# A nanobody against the β-strand face of ribosomal protein uS11

The target was uS11 from Rickettsiales, a protein of the small ribosomal subunit. The site lay across several β-strands and an adjoining loop, with helical residues at its margin.

Target sequence: MAKKVVYSGIVHVVASFNNTYVCVTDLNGCVIAWSSSGANNFKGSKKSTPYAAQIAARSAITKAYDQYGLRAATVKISGPGAGRESAVRAVAEKVIVTAIEDRTPVPHNGTQPPKRRRI

The binder was a nanobody of 115 residues, with this starting sequence: QVQLVESGGALVQPGGSLRLSCAASGFSIKDKVTRWYRQAPGKEREWVAGMSDVFDIRSYEDSVKGRFTISRDDARNTVYLQMNSLKPEDTAVYYCNVMDDEDYWGQGTQVTVSS

Modelled complex:
Amino acid sequence: MAKKVVYSGIVHVVASFNNTYVCVTDLNGCVIAWSSSGANNFKGSKKSTPYAAQIAARSAITKAYDQYGLRAATVKISGPGAGRESAVRAVAEKVIVTAIEDRTPVPHNGTQPPKRRRI
Amino acid sequence: QVQLVESGGALVQPGGSLRLSCAASGFSIKDKVTRWYRQAPGKEREWVAGMSDVFDIRSYEDSVKGRFTISRDDARNTVYLQMNSLKPEDTAVYYCNVMDDEDYWGQGTQVTVSS
């Protein structure tokens, strides 16, 4: 039923201490794919492992690749969890990562803004 | 017991406004992805708007962008959809959706935009 093609999109990764959440949106922010380490049957402390994060990211990106034709993405990462790097690597297995934005919050009062990377 | 109840649907004239509410019980919406969908007669259900504080997302389908605003009040455990500049094309049953380990859906509220 989906006739929509999303060649370029945004992968959102939130790596918390006890889960890794991944969704893929188009450039307008419409969610086209979603997963988490919990949704992939990891339980308890295993939900926060780099491997569980890799599986969650692979699940979400594969859905977007297969169903919407995703080929390129900006990755927006936030949170302190161990799965950050593993999730980004899993995304890069399927699509070209055009930029990585670290959105980990910093206090607004007197600290540097979140840095951006251009690739 | 998890429940979502939509309210606020009504008959309005073109150009009018409505605010839909979706009250959640049995769980907190604070950390969840919340979305609004709609289904017009004879058409497939379509996504309208979504928000998530986890992902820092507030997003809208193109035909409603600038006219509809999704919001929520975590203290009241309620999601809202403010609909302005309503058009006959907006006539549909509007459904609240919350993503968790499984999706939860409300029963829907009818919005009719007609002269």

Residues are numbered sequentially along each chain, not by an antibody scheme. All structures and binding effects described here were predicted by computation, and none was measured.

In the starting model, the binder's CDR2 lay against the strands. Its Phe55 packed among target residues His12, Val14, Tyr21, Val22, Cys23 and Trp34, flanked by binder Val54 on Val14 and Tyr21 and binder Ile57 on His12. At the target's loop, binder Ser59 hydrogen-bonded to the backbone of Gly29, and framework Trp47 rested on Cys30. From CDR3, Met99 lay against target Trp34. Each mutant was built on the running best and compared with it.

## Around the target's Trp34

Changing aspartate 100 to glycine in CDR3 gave a mutant that ranked better and became the running best. Asp100 had only grazed the target's Trp34, and Gly100 did the same, so the contacts did not explain the gain. Glycine may have eased the loop's backbone, or spared it the cost of holding a carboxylate near an aromatic surface.

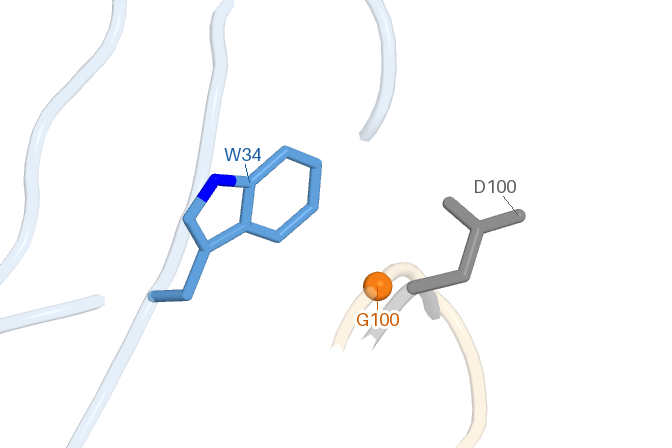
Aspartate 100 to glycine near target Trp34, with the old binder laid onto the new pose; in the close-ups, old side chains are gray, new ones orange and target residues blue. These views use one predicted model apiece and draw its polar contacts as dashes; the text counts only contacts that most of the models share.

The substitution of phenylalanine 55 to tryptophan in CDR2 ranked far worse. Phe55 had sat in the middle of the strand surface, reaching from target His12 to Trp34, whereas the mutant could not be placed on the target with confidence. Tryptophan is also aromatic, but its larger indole may have been hard to accommodate in this design.

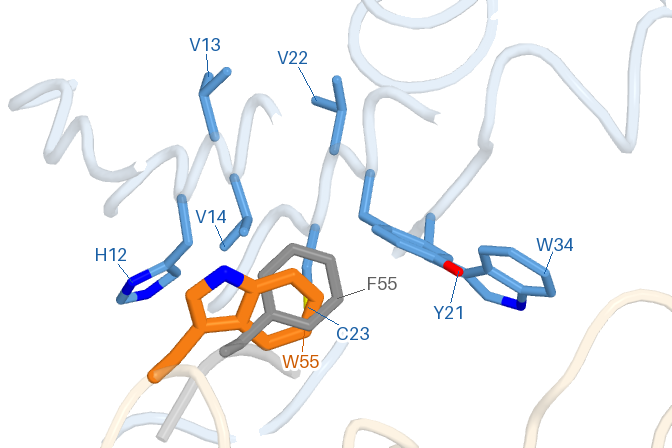
Phenylalanine 55 to tryptophan, with target His12, Val13, Val14, Tyr21, Val22, Cys23 and Trp34.

Arginine 35 to leucine in CDR1, together with aspartate 101 to tryptophan in CDR3, was predicted to destabilize the complex severely. Arg35 had donated a hydrogen bond to the backbone of target Val31, and Asp101 had brushed target Trp34 and Ala39. No reliable binding mode emerged for the mutant. A leucine side chain cannot make that bond, and tryptophan added considerable bulk at the rim, so either could have been responsible.

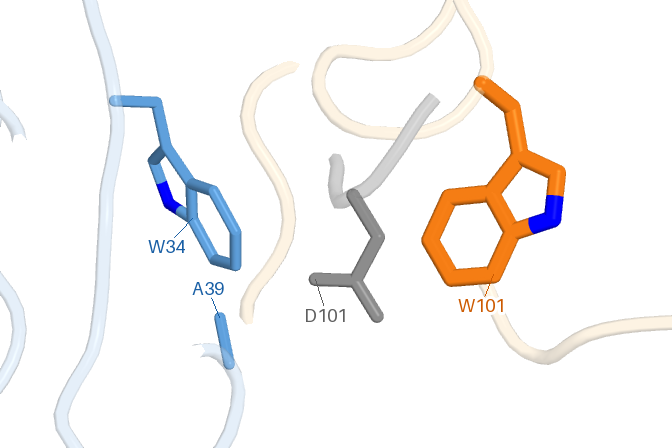
Aspartate 101 to tryptophan near target Trp34 and Ala39, with the mutant laid onto the earlier design's pose.

The next mutant paired lysine 32 to leucine in CDR1 with aspartate 53 to glutamate in CDR2, and it ranked better. Lys32 had made no persistent contact, but Leu32 packed against the target's Trp34. Position 53 had no stable contact with either acid. A hydrophobic side chain meeting the indole was the more obvious explanation, although the two substitutions were not separated. Both were carried forward in the running best.

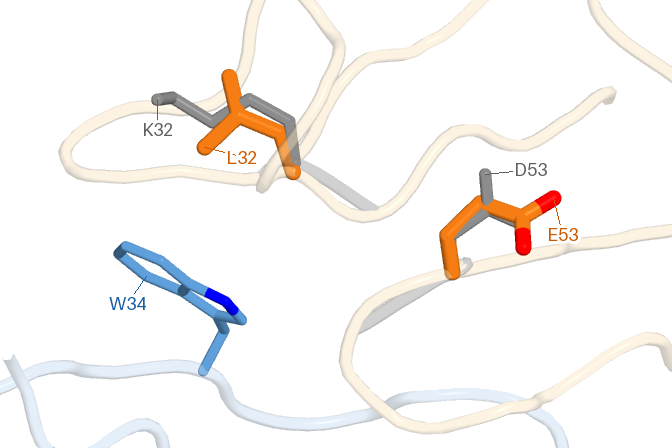
Lysine 32 to leucine and aspartate 53 to glutamate, with target Trp34.

With aspartate 101 changed to serine, the ranking was essentially unchanged. In the running best, Asp101 now rested on target Ala39, while the shorter serine only skimmed Ala39 and Trp34. Neither the charge nor this small patch of packing seemed to contribute much, and the aspartate stayed.

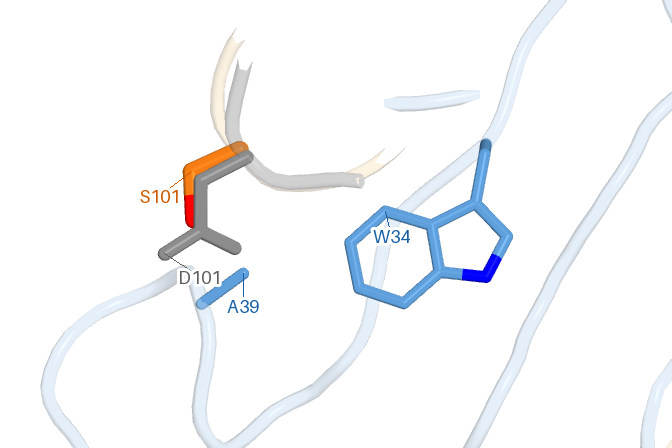
Aspartate 101 to serine, with target Trp34 and Ala39.

## The strand surface and its CDR3 rim

Valine 54 to glutamate in CDR2, combined with glycine 100 to leucine in CDR3, ranked far worse. Val54 had covered target Val14 and Tyr21, and Gly100 had lain just within reach of Trp34. The mutant's placement was too uncertain to read new contacts. A charge on that largely nonpolar patch would be costly to desolvate, and leucine may have crowded or stiffened CDR3, but the pair could not distinguish these explanations.

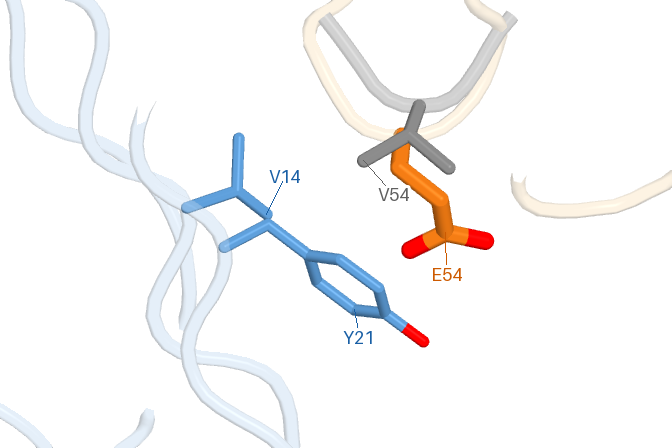
Valine 54 to glutamate, with target Val14 and Tyr21.

Phenylalanine 55 to tryptophan was tried again, now in the presence of Leu32 and Glu53, and was predicted to destabilize the complex. This time there was a pose to inspect. Trp55 packed against the same target residues as phenylalanine and added hydrogen bonds to the backbone of His12 and Tyr21, while the backbone of binder Met99 gained one to target Trp34.

However, binder Asp31 lost both its hydrogen bond and its packing with target Tyr21, and binder Val54 came away from Val14. The larger ring apparently fitted at its neighbours' expense, which would explain why new hydrogen bonds did not add up to an improvement.

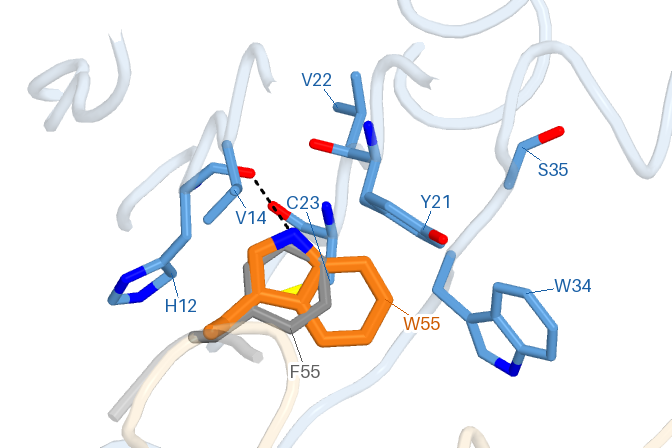
Tryptophan in place of phenylalanine 55, with target His12, Val14, Tyr21, Val22, Cys23, Trp34 and Ser35.

Taking phenylalanine 55 to glutamate gave a mutant that ranked far worse. The phenyl ring's broad contact with the strands was gone, and no credible pose took its place. Glutamate offers much less nonpolar surface, and burying its carboxylate among the target's valines, cysteine and aromatic rings would probably cost more than it returned.

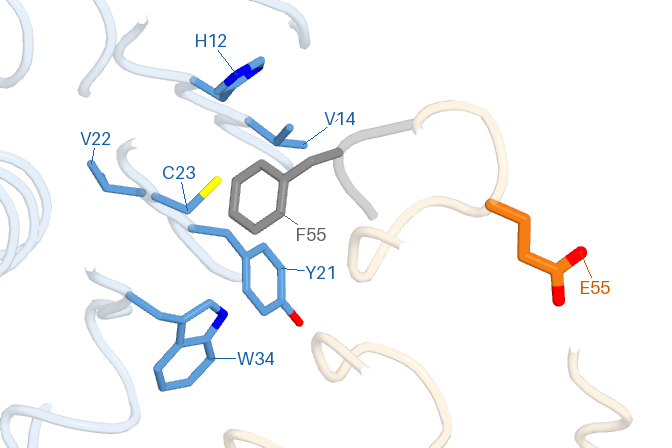
Phenylalanine 55 to glutamate among target His12, Val14, Tyr21, Val22, Cys23 and Trp34, with the mutant laid onto the earlier design's pose.

Returning glycine 100 to aspartate ranked worse. As before, both residues made only glancing contact with target Trp34. The preference for glycine over aspartate thus held in two backgrounds, which suggested a consistent effect on the loop or its solvation that the contacts did not reveal.

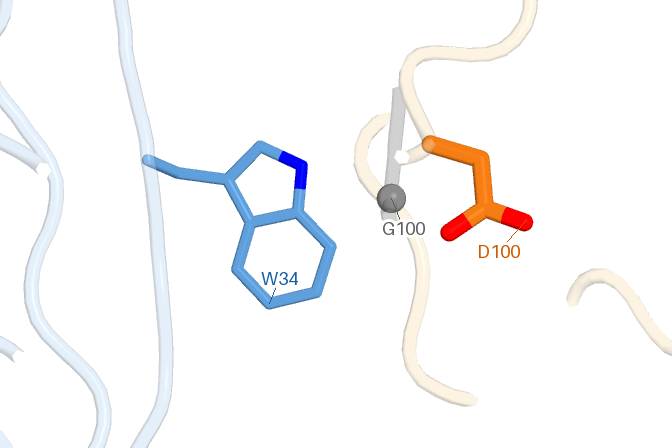
Glycine 100 to aspartate, with target Trp34.

Aspartate 31 to leucine in CDR1, made alongside phenylalanine 55 to tryptophan, was predicted to destabilize the complex. Asp31 had packed on target Tyr21 and hydrogen-bonded to it, whereas Leu31 found no lasting contact. Trp55 again kept phenylalanine's packing partners and bonded to the backbone of target His12 and Tyr21. Binder Met99 gained its backbone hydrogen bond to Trp34 but lost its packing on Ala33.

Since tryptophan alone had already ranked worse, the leucine's own effect was unclear. It did not rescue the larger ring.

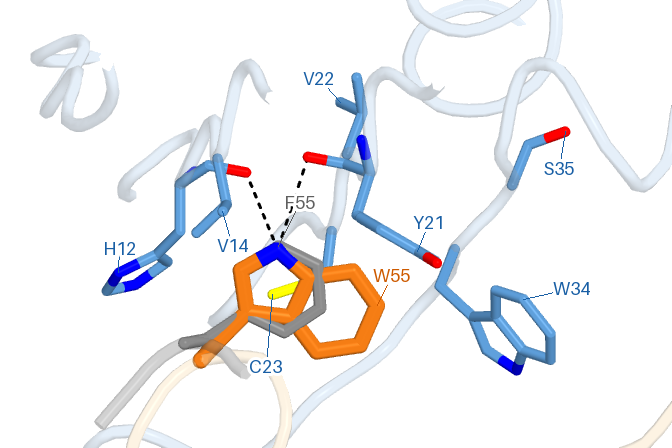
Phenylalanine 55 to tryptophan in the mutant also carrying Leu31, with target His12, Val14, Tyr21, Val22, Cys23, Trp34 and Ser35.

## The backbone at Gly29 and Val31, and the flank toward Ala39

The substitution of arginine 35 to lysine in CDR1 was predicted to stabilize the complex, and this mutant became the running best. Both side chains hydrogen-bonded to the backbone of target Val31, so the contacts offered no clear reason for the difference. Lysine kept a long, positively charged donor suited to a backbone carbonyl, and its compact amine may have fitted more easily than the broad guanidinium group.

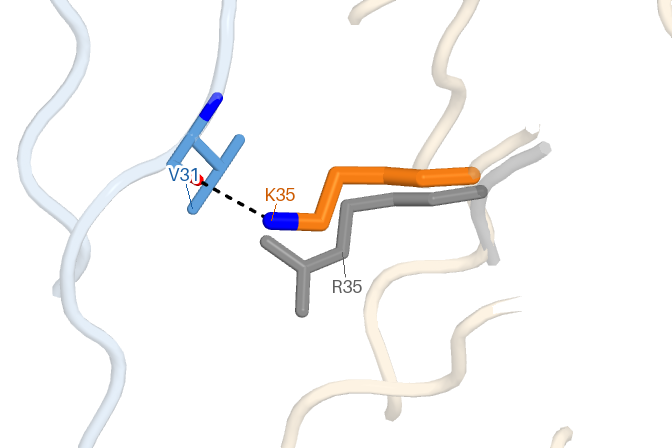
Arginine 35 to lysine, with target Val31.

When lysine 35 to valine was combined with aspartate 101 to glutamate, the mutant ranked far worse. Val35 lost the bond to the target's Val31 backbone and made no regular contact in its place. Glu101 exchanged packing on target Ala39 for fleeting contact with Trp34, Gly38 and Ala39. The whole binder shifted, and its Met99 came off target Ile32 and Ala33.

The result suggested that the donor at position 35 helped hold the nanobody in register, as did the earlier mutant with leucine there. Both had also changed position 101, however, so the inference remained tentative.

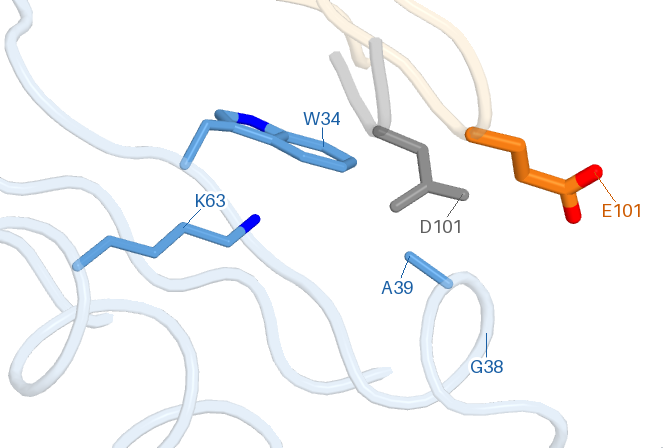
Aspartate 101 to glutamate, with target Trp34, Gly38, Ala39 and Lys63.

Serine 59 to leucine in CDR2, with glycine 100 to aspartate, was predicted to destabilize the complex greatly. Ser59 had nestled against target Gly29 and bonded to its backbone, while Gly100 had hardly reached Trp34. The mutant had no dependable pose. Aspartate at 100 had been unfavorable alone without abolishing the pose, so replacing the small hydroxyl at 59 with a bulky hydrocarbon probably added to the damage.

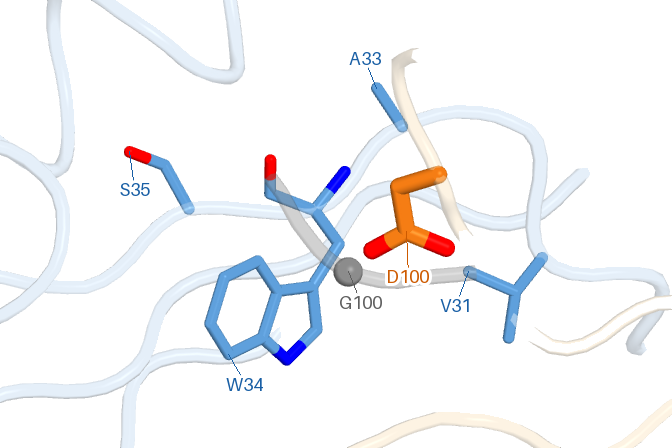
Glycine 100 to aspartate near target Val31, Ala33, Trp34 and Ser35, with the mutant laid onto the earlier design's pose.

Aspartate 101 to serine, repeated with Lys35 in place, ranked about level with the running best and was not kept. Packing on target Ala39 again gave way to light contact with Ala39 and Trp34. This reinforced the impression of a peripheral position that could accept either small polar residue.

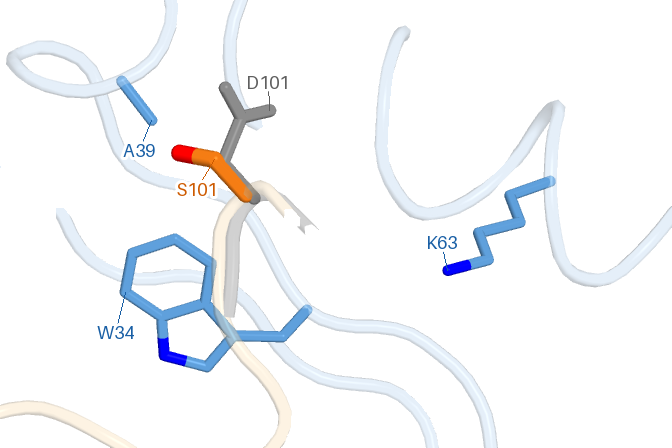
Serine in place of aspartate 101, with target Trp34, Ala39 and Lys63.

## The CDR2 and CDR1 faces

A mutant carrying phenylalanine 55 to isoleucine and serine 59 to aspartate ranked far worse. It altered both the ring lying on the strands and the hydroxyl bonded to the target's Gly29, and its position on the target could not be resolved. Isoleucine is hydrophobic but lacks a flat aromatic face, and an ionized aspartate cannot donate a hydrogen bond to a backbone carbonyl. Either change might have been enough.

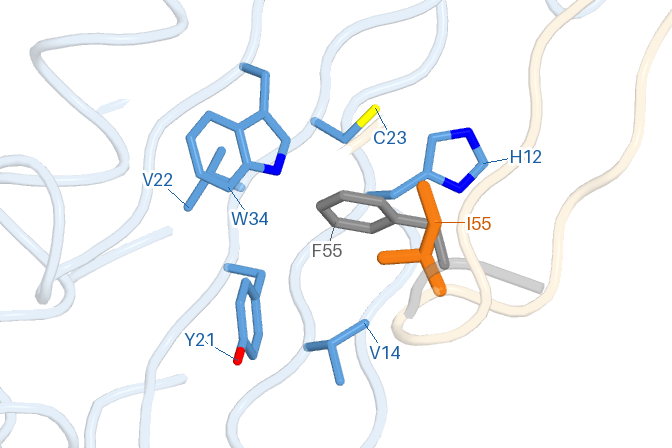
Phenylalanine 55 to isoleucine, with target His12, Val14, Tyr21, Val22, Cys23 and Trp34.

Changing leucine 32 to isoleucine was predicted to destabilize the complex. Leu32 had packed on target Trp34, whereas Ile32, like the original lysine, kept no consistent contact. Because the two isomers are similarly hydrophobic, shape was the likely cause: leucine branches farther from the backbone and may have presented its methyl groups to the indole more readily.

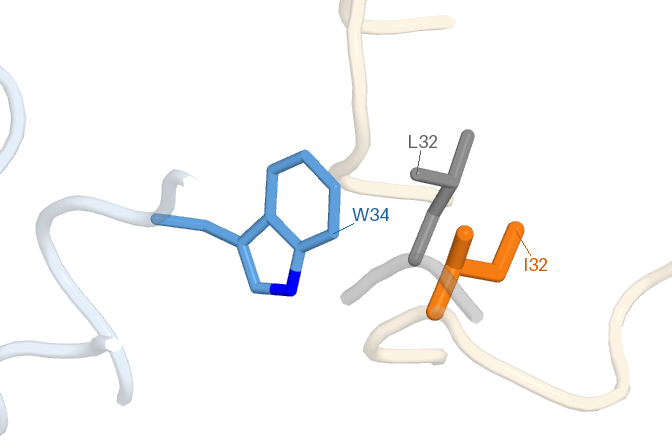
Leucine 32 to isoleucine, with target Trp34.

## The complex as a whole

The best design overall was the Lys35 mutant, which carried lysine 32 to leucine, arginine 35 to lysine, aspartate 53 to glutamate and aspartate 100 to glycine. It ranked far better than the starting nanobody, and its interface was predicted with confidence.

Final sequence: QVQLVESGGALVQPGGSLRLSCAASGFSIKDLVTKWYRQAPGKEREWVAGMSEVFDIRSYEDSVKGRFTISRDDARNTVYLQMNSLKPEDTAVYYCNVMGDEDYWGQGTQVTVSS

The original CDR2 contacts were preserved. In the final model, binder Met99 lay along the target from Val31 to Trp34, binder Val33 packed on Val31, and binder Trp47 covered Asn28, Gly29 and Cys30.

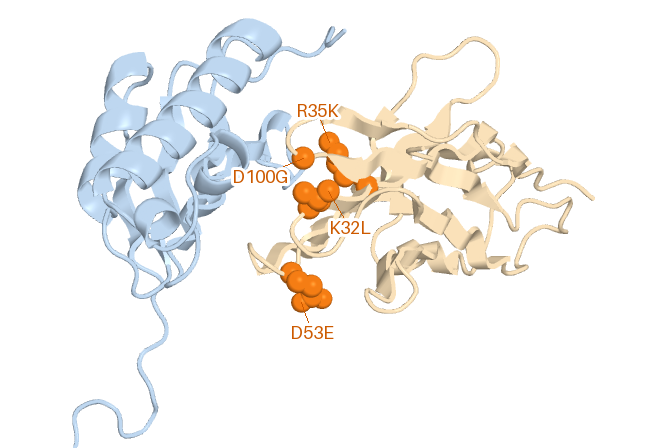
The whole final complex, with the target pale blue, the binder pale orange and the side chains that differ from the start as orange spheres.

## What this target wants from a binder

The predictions favored a hydrophobic centre of closely matched shape. Phenylalanine at binder position 55 ranked above both tryptophan and glutamate on the strand surface, with Val54 and Ile57 packing beside it. The target's Trp34 was well served by binder Met99 and by leucine, rather than isoleucine, at position 32.

Around that centre, the favored designs kept polar anchors: a long donor at binder position 35 for the Val31 backbone, preferably lysine, a small hydroxyl at 59 for the Gly29 backbone, and Asp31 against target Tyr21. Evidence that these bonds were needed came only from paired substitutions. In CDR3, glycine was preferred to aspartate at 100, while aspartate and serine ranked alike at 101.

The predictions argued against extra bulk or an acid at position 55 and, less certainly, against charge at 54 or aliphatic replacements for the backbone-bonding side chains. New hydrogen bonds brought no predicted gain when neighbouring contacts were lost along the way.